# Mutating a minibinder against a putative restriction endonuclease domain

The target is a putative restriction endonuclease domain-containing protein from Cyanophyceae.

Target sequence: MTTTPILPLSLDDFLRKPNIDESPAWEYTNGEIIQKPMPQGQHSKLQYKLWETINEVAQTANIAYSLPELRCNFGNRSIVPDVSVFYWERIPVTEAGDIANQFNSFPDWTIEIISPNQKSTKVIDNILHCLEHGSQLSWLIDPDEKSIFVFQTQQTPRVYKADLSNNETPQETLPILDKIELDLTANKIFSWLQMKAK

Starting binder, the first baseline: SMDAIIDAALEILRALRKMFGDDLSDDEMASLRRKLKKMVANGSDEPDPGDEVTELERFELSIARRLVKMIEPDLQ

All structures and binding effects described here are computed rather than measured.

## 1. Glutamine in place of Pro73

Pro73, in the binder's third helix, rests against target Gln154. With glutamine here, predicted binding is greatly reduced. The variant has no reliably modelled position on the target, so contacts cannot explain the loss.

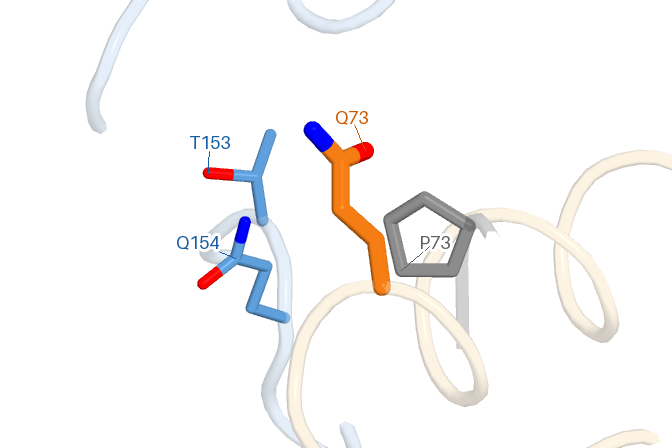
Glutamine (orange) in place of Pro73 (gray), overlaid on the baseline pose beside target Thr153 and Gln154 (blue). In every panel, a dashed line is a polar contact in that particular model; the text goes by what most predictions agree on, which may be fewer bonds.

## 2. Alanine in place of Pro73

Alanine puts a small methyl group where the proline ring meets target Gln154. Predicted binding is again sharply reduced, and no trustworthy complex emerges. Proline's rigidity may help position the end of the helix, at least in the starting sequence.

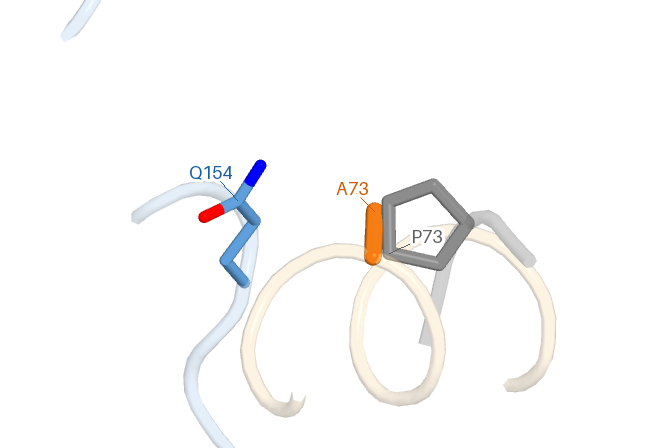
Alanine in place of Pro73, overlaid on the baseline pose beside target Gln154.

## 3. Glutamine in place of Arg66

Arg66, in the binder's third helix, forms salt bridges with target Asp125 and Glu132. It also hydrogen-bonds to the Asp125 backbone and lies against target Leu128, with the like charge of target Arg77 nearby.

Glutamine leaves predicted binding greatly reduced and the binder's placement uncertain. A shorter, neutral side chain cannot form salt bridges, which probably outweighs any relief from repulsion.

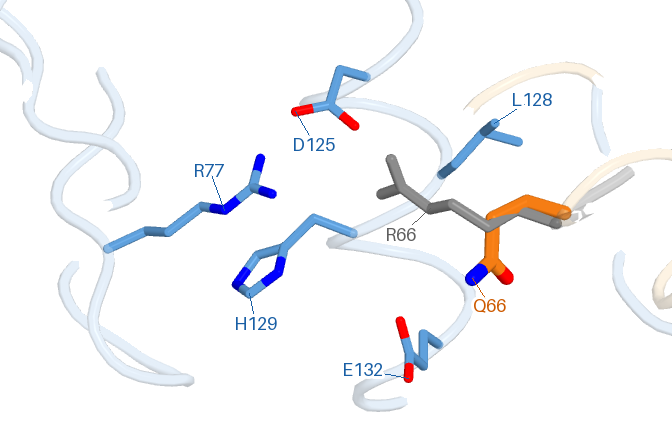
Glutamine in place of Arg66, with target Arg77, Asp125, Leu128 and Glu132.

## 4. Valine in place of Ile71

Ile71, also in the third helix, lies along a target loop at Gln155, Thr156 and Pro157. Valine is one carbon smaller, and predicted binding is markedly reduced.

Val71 no longer reaches Pro157. Elsewhere, binder Leu16 loses target Phe151, and binder Phe20 loses target Thr121 and Ile124. The missing carbon may therefore affect how the whole binder sits.

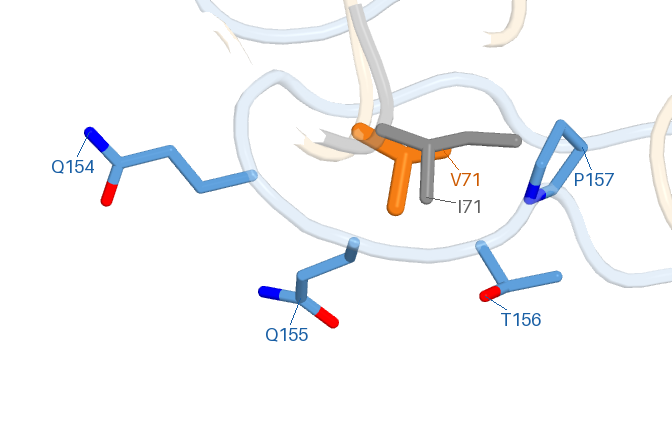
Valine in place of Ile71, beside the target loop from Gln154 to Pro157.

## 5. Glutamate in place of Arg66

This mutation reverses the charge of the binder residue that pairs with target Asp125 and Glu132. Predicted binding is severely reduced, with no dependable arrangement of the two chains. Repulsion from those acidic residues likely exceeds any attraction to target Arg77.

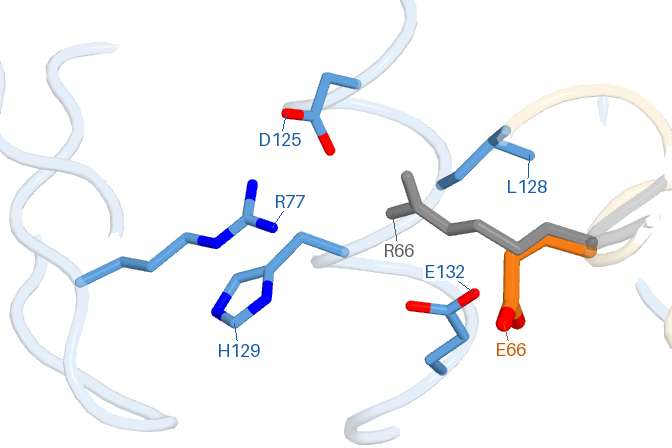
Glutamate in place of Arg66, overlaid on the baseline pose near target Arg77, Asp125 and Glu132.

## 6. Arginine in place of Leu67

Leu67, in the binder's third helix, touches the aromatic ring of target Phe151. With arginine, predicted binding is greatly reduced, and the complex cannot be modelled with confidence. A plausible cause is the cost of burying a long, charged side chain against a nonpolar surface.

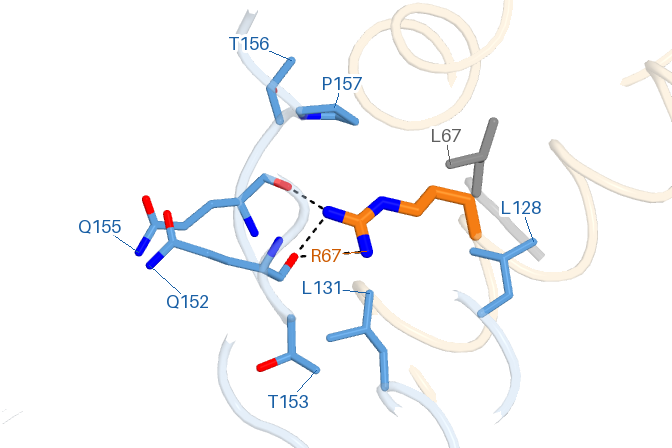
Arginine in place of Leu67, with target Leu128, Leu131, Gln152 and Pro157.

## 7. Histidine in place of Ala8 and leucine in place of Ile71

Ala8, in the binder's first helix, only grazes target Thr156, while binder Ile71 contacts target Gln155, Thr156 and Pro157. For this pair of mutations, predicted binding is strongly reduced.

His8 still only grazes Thr156, and Leu71 retains Thr156 alone. Binder Phe59 gains target Asp125, but binder Phe20 loses target Gln118, Thr121 and Ile124. Poorer packing at the loop is a possible cause, although this variant cannot separate the two mutations.

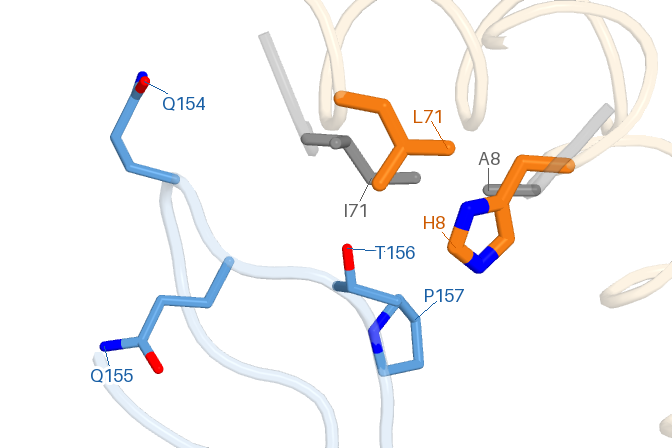
Histidine in place of Ala8 and leucine in place of Ile71, with target Gln154 to Pro157.

## 8. Leucine in place of Ile71

Here binder Ala8 stays, and only the isoleucine against target Gln155, Thr156 and Pro157 changes. Predicted binding is greatly reduced, so leucine alone is enough for a large loss.

Leu71 again touches only Thr156. Binder Ile12 gains target Phe149, and binder Phe20 trades target Thr121 and Ile124 for Leu140, while binder Leu67 loses target Phe151. Because leucine and isoleucine differ in branching rather than size, shape appears to matter here.

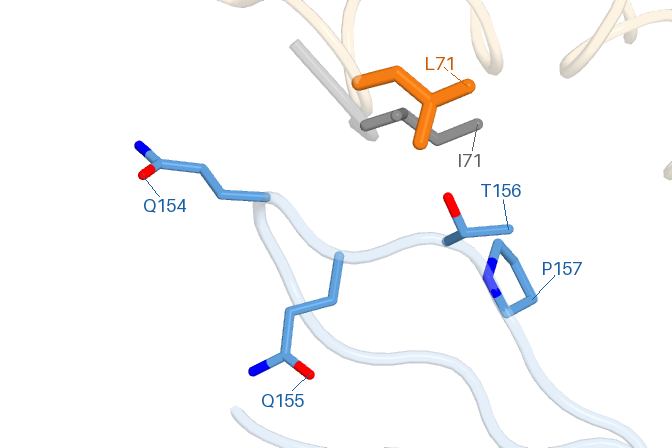
Leucine in place of Ile71, with target Gln154 to Pro157.

## 9. Leucine in place of Met70

Met70, in the binder's third helix, nestles among target Leu131, Phe151, Gln152 and Pro157, and its backbone hydrogen-bonds to that of target Gln154. Predicted binding is improved with leucine, and this variant becomes the baseline.

Leu70 exchanges Phe151 for target Thr153 and keeps the other contacts, while binder Arg66 adds packing against target Glu132. Leucine is less flexible than methionine and may fill this site with a smaller loss of freedom.

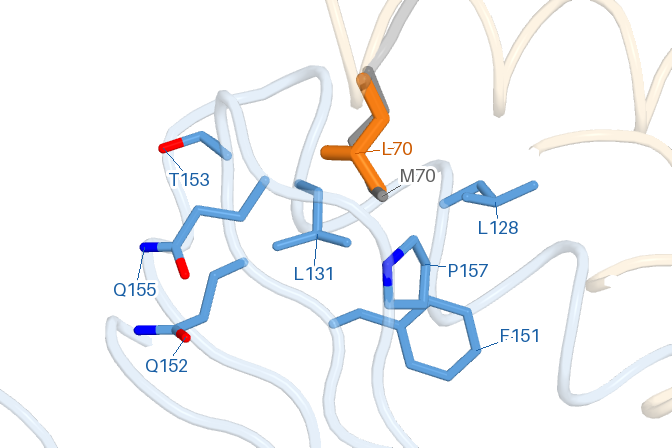
Leucine in place of Met70, with target Leu131, Phe151, Gln152, Thr153 and Pro157.

## 10. Glutamate in place of Arg66, alongside Leu70

In the new baseline, binder Arg66 still pairs with target Asp125 and Glu132 and leans on target Leu128. Reversing its charge once more leaves predicted binding greatly reduced, without a credible bound structure. The acidic patch seems to favor a positive partner whether binder position 70 holds methionine or leucine.

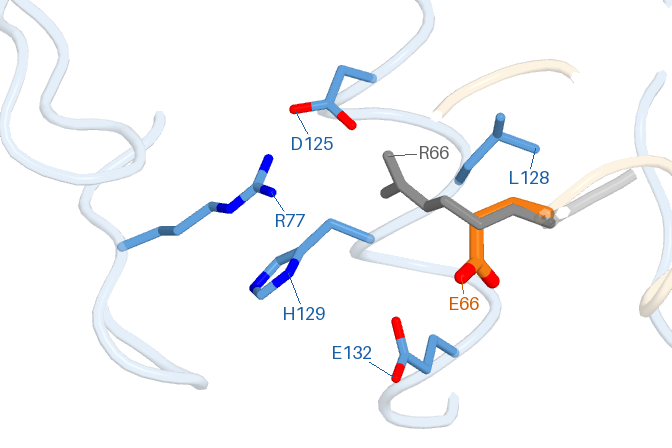
Glutamate in place of Arg66, with target Arg77, Asp125, Leu128 and Glu132.

## 11. Methionine in place of Arg17

Arg17, in the binder's first helix, makes no consistent contact with the target. With methionine, predicted binding is improved, so Met17 joins Leu70 in the baseline.

The new side chain merely brushes target Thr121, which does little to explain the gain. Removing a positive charge at the edge of the interface might contribute.

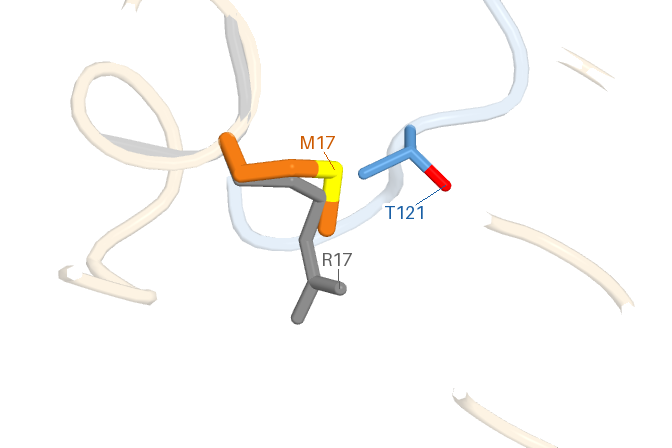
Methionine in place of Arg17, near target Thr121.

## 12. Glutamine in place of Ile71

In the current baseline, binder Ile71 sits against target Thr156 and Pro157. Predicted binding is reduced with glutamine, and isoleucine stays.

Gln71 touches Thr156 and hydrogen-bonds to it, but loses Pro157, as valine and leucine do. The new bond apparently does not make up for the lost nonpolar fit.

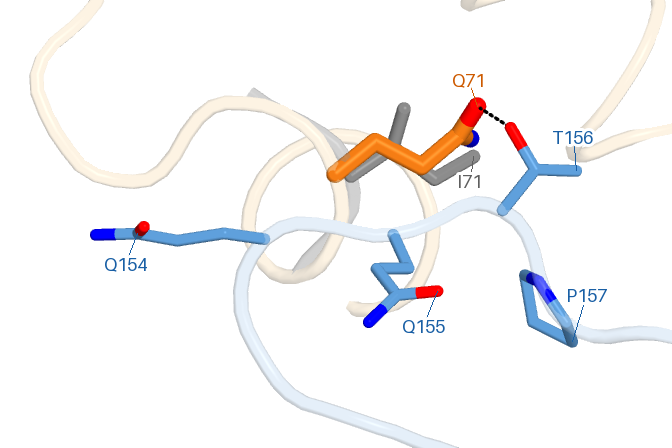
Glutamine in place of Ile71, with target Gln154 to Pro157.

## 13. Tryptophan in place of Leu16

Leu16 projects from the binder's first helix onto target Ile124, Phe149 and Phe151. When tryptophan takes its position, predicted binding is sharply reduced.

Trp16 keeps only Ile124, and binder Leu70 loses target Pro157. The large indole ring probably cannot settle into the space that leucine fills, even though both are hydrophobic.

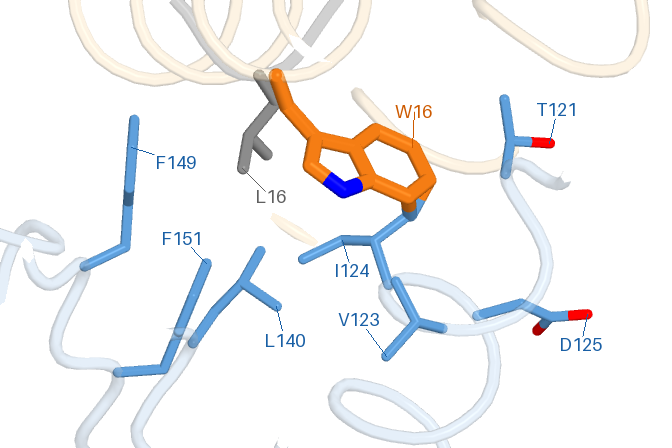
Tryptophan in place of Leu16, with target Ile124, Leu140, Phe149 and Phe151.

## 14. Arginine in place of Leu70 and asparagine in place of Pro73

In this baseline, binder Leu70 touches target Leu131, Phe151, Gln152, Thr153 and Pro157. It also shares a backbone hydrogen bond with target Gln154, on which binder Pro73 rests. Together, the mutations leave predicted binding greatly reduced.

Arg70 lies against target Leu128 and Leu131 and hydrogen-bonds to the Gln152 backbone, while Asn73 bonds to the backbone and side chain of Gln154. However, binder Leu67 loses Phe151, binder Ile71 loses Pro157, and binder Arg66 loses its bond to the backbone of target Asp125. The new polar contacts seem a poor exchange for nonpolar packing, though neither mutation can be blamed alone.

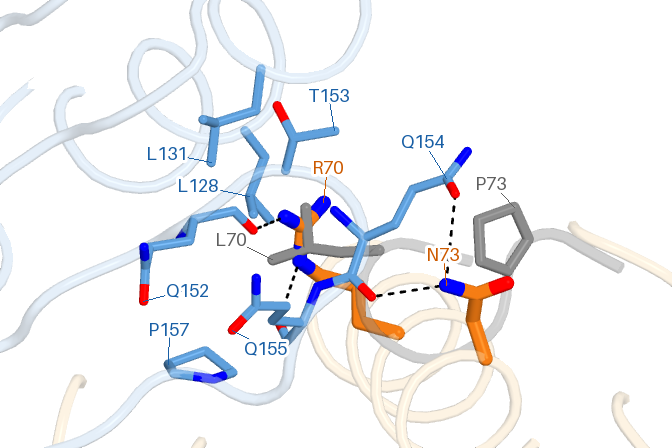
Arginine in place of Leu70 and asparagine in place of Pro73, with target Leu128, Leu131, Gln152, Gln154 and Pro157.

## 15. Glutamate in place of Phe59 and alanine in place of Pro73

In the binder's third helix, Phe59 touches target Thr121 and Pro73 touches target Gln154. Predicted binding is improved, and both mutations enter the baseline.

Glu59 stays against Thr121, hydrogen-bonds to it and forms a salt bridge with target Lys122. Ala73 retains Gln154. Elsewhere, binder Asp22 gains a hydrogen bond to target Ser120, binder Ile12 gains target Phe149, and binder Phe20 trades Thr121 for target Leu140. Binder Leu67 and Leu70 lose target Phe151 and Leu131, respectively.

Glutamate plausibly suits this polar, positively charged spot better than phenylalanine, but it is never tested alone. Alanine is strongly unfavorable by itself in variant 2, so its effect may be offset here or may depend on the surrounding sequence.

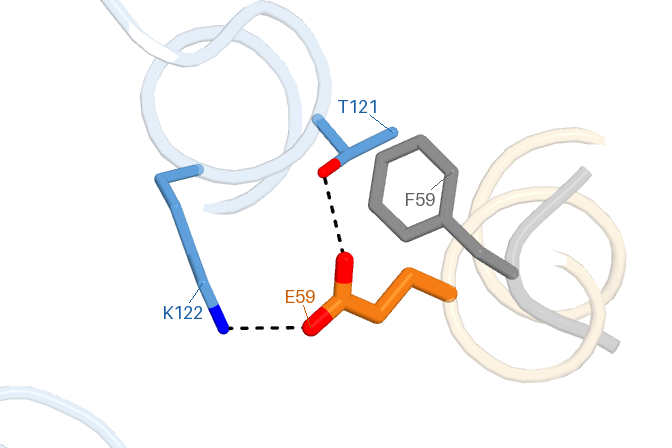
Glutamate in place of Phe59, with target Thr121 and Lys122.

## The best design and what the target favors

Variant 15 ranks highest, carrying Met17, Glu59, Leu70 and Ala73. Its predicted binding is greatly improved over the start, and its interface is modelled with confidence.

Final sequence: SMDAIIDAALEILRALMKMFGDDLSDDEMASLRRKLKKMVANGSDEPDPGDEVTELEREELSIARRLVKLIEADLQ

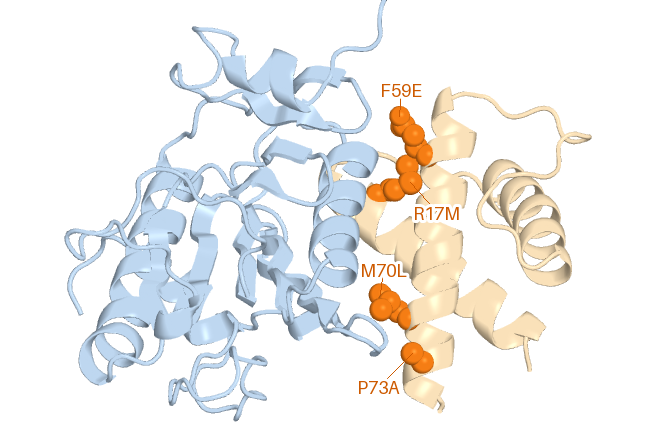
The final complex, with the target pale blue, the binder pale orange and the side chains that differ from the start as orange spheres.

On the binder's first helix, the predictions favor a nonpolar face. Ile12, Ala15, Leu16, Met19 and Phe20 cover a target patch that includes Ile114, Ile124, Leu140, Phe149 and Phe151. Of these binder positions only 16 is varied, and leucine is preferred to bulky tryptophan. Beside this face, methionine is preferred to arginine at 17.

On the third helix, the predictions favor matched charges: arginine at 66 for target Asp125 and Glu132, and probably glutamate at 59 for target Lys122. Between them, binder Ile63 covers target Ile124 and Leu128. Leucines at 67 and 70 and isoleucine at 71 suit the target loop around Thr156 and Pro157. At the edges, binder Asp22 hydrogen-bonds to target Ser120, and binder Asp74 to target Gln154 and Thr156.

The predictions argue against neutralizing or reversing the charge at binder position 66, against arginine at 67 and possibly 70, and against valine, leucine or glutamine at 71. Position 73 calls for care, since replacing its proline accompanies a predicted gain only when alanine is combined with Met17, Glu59 and Leu70.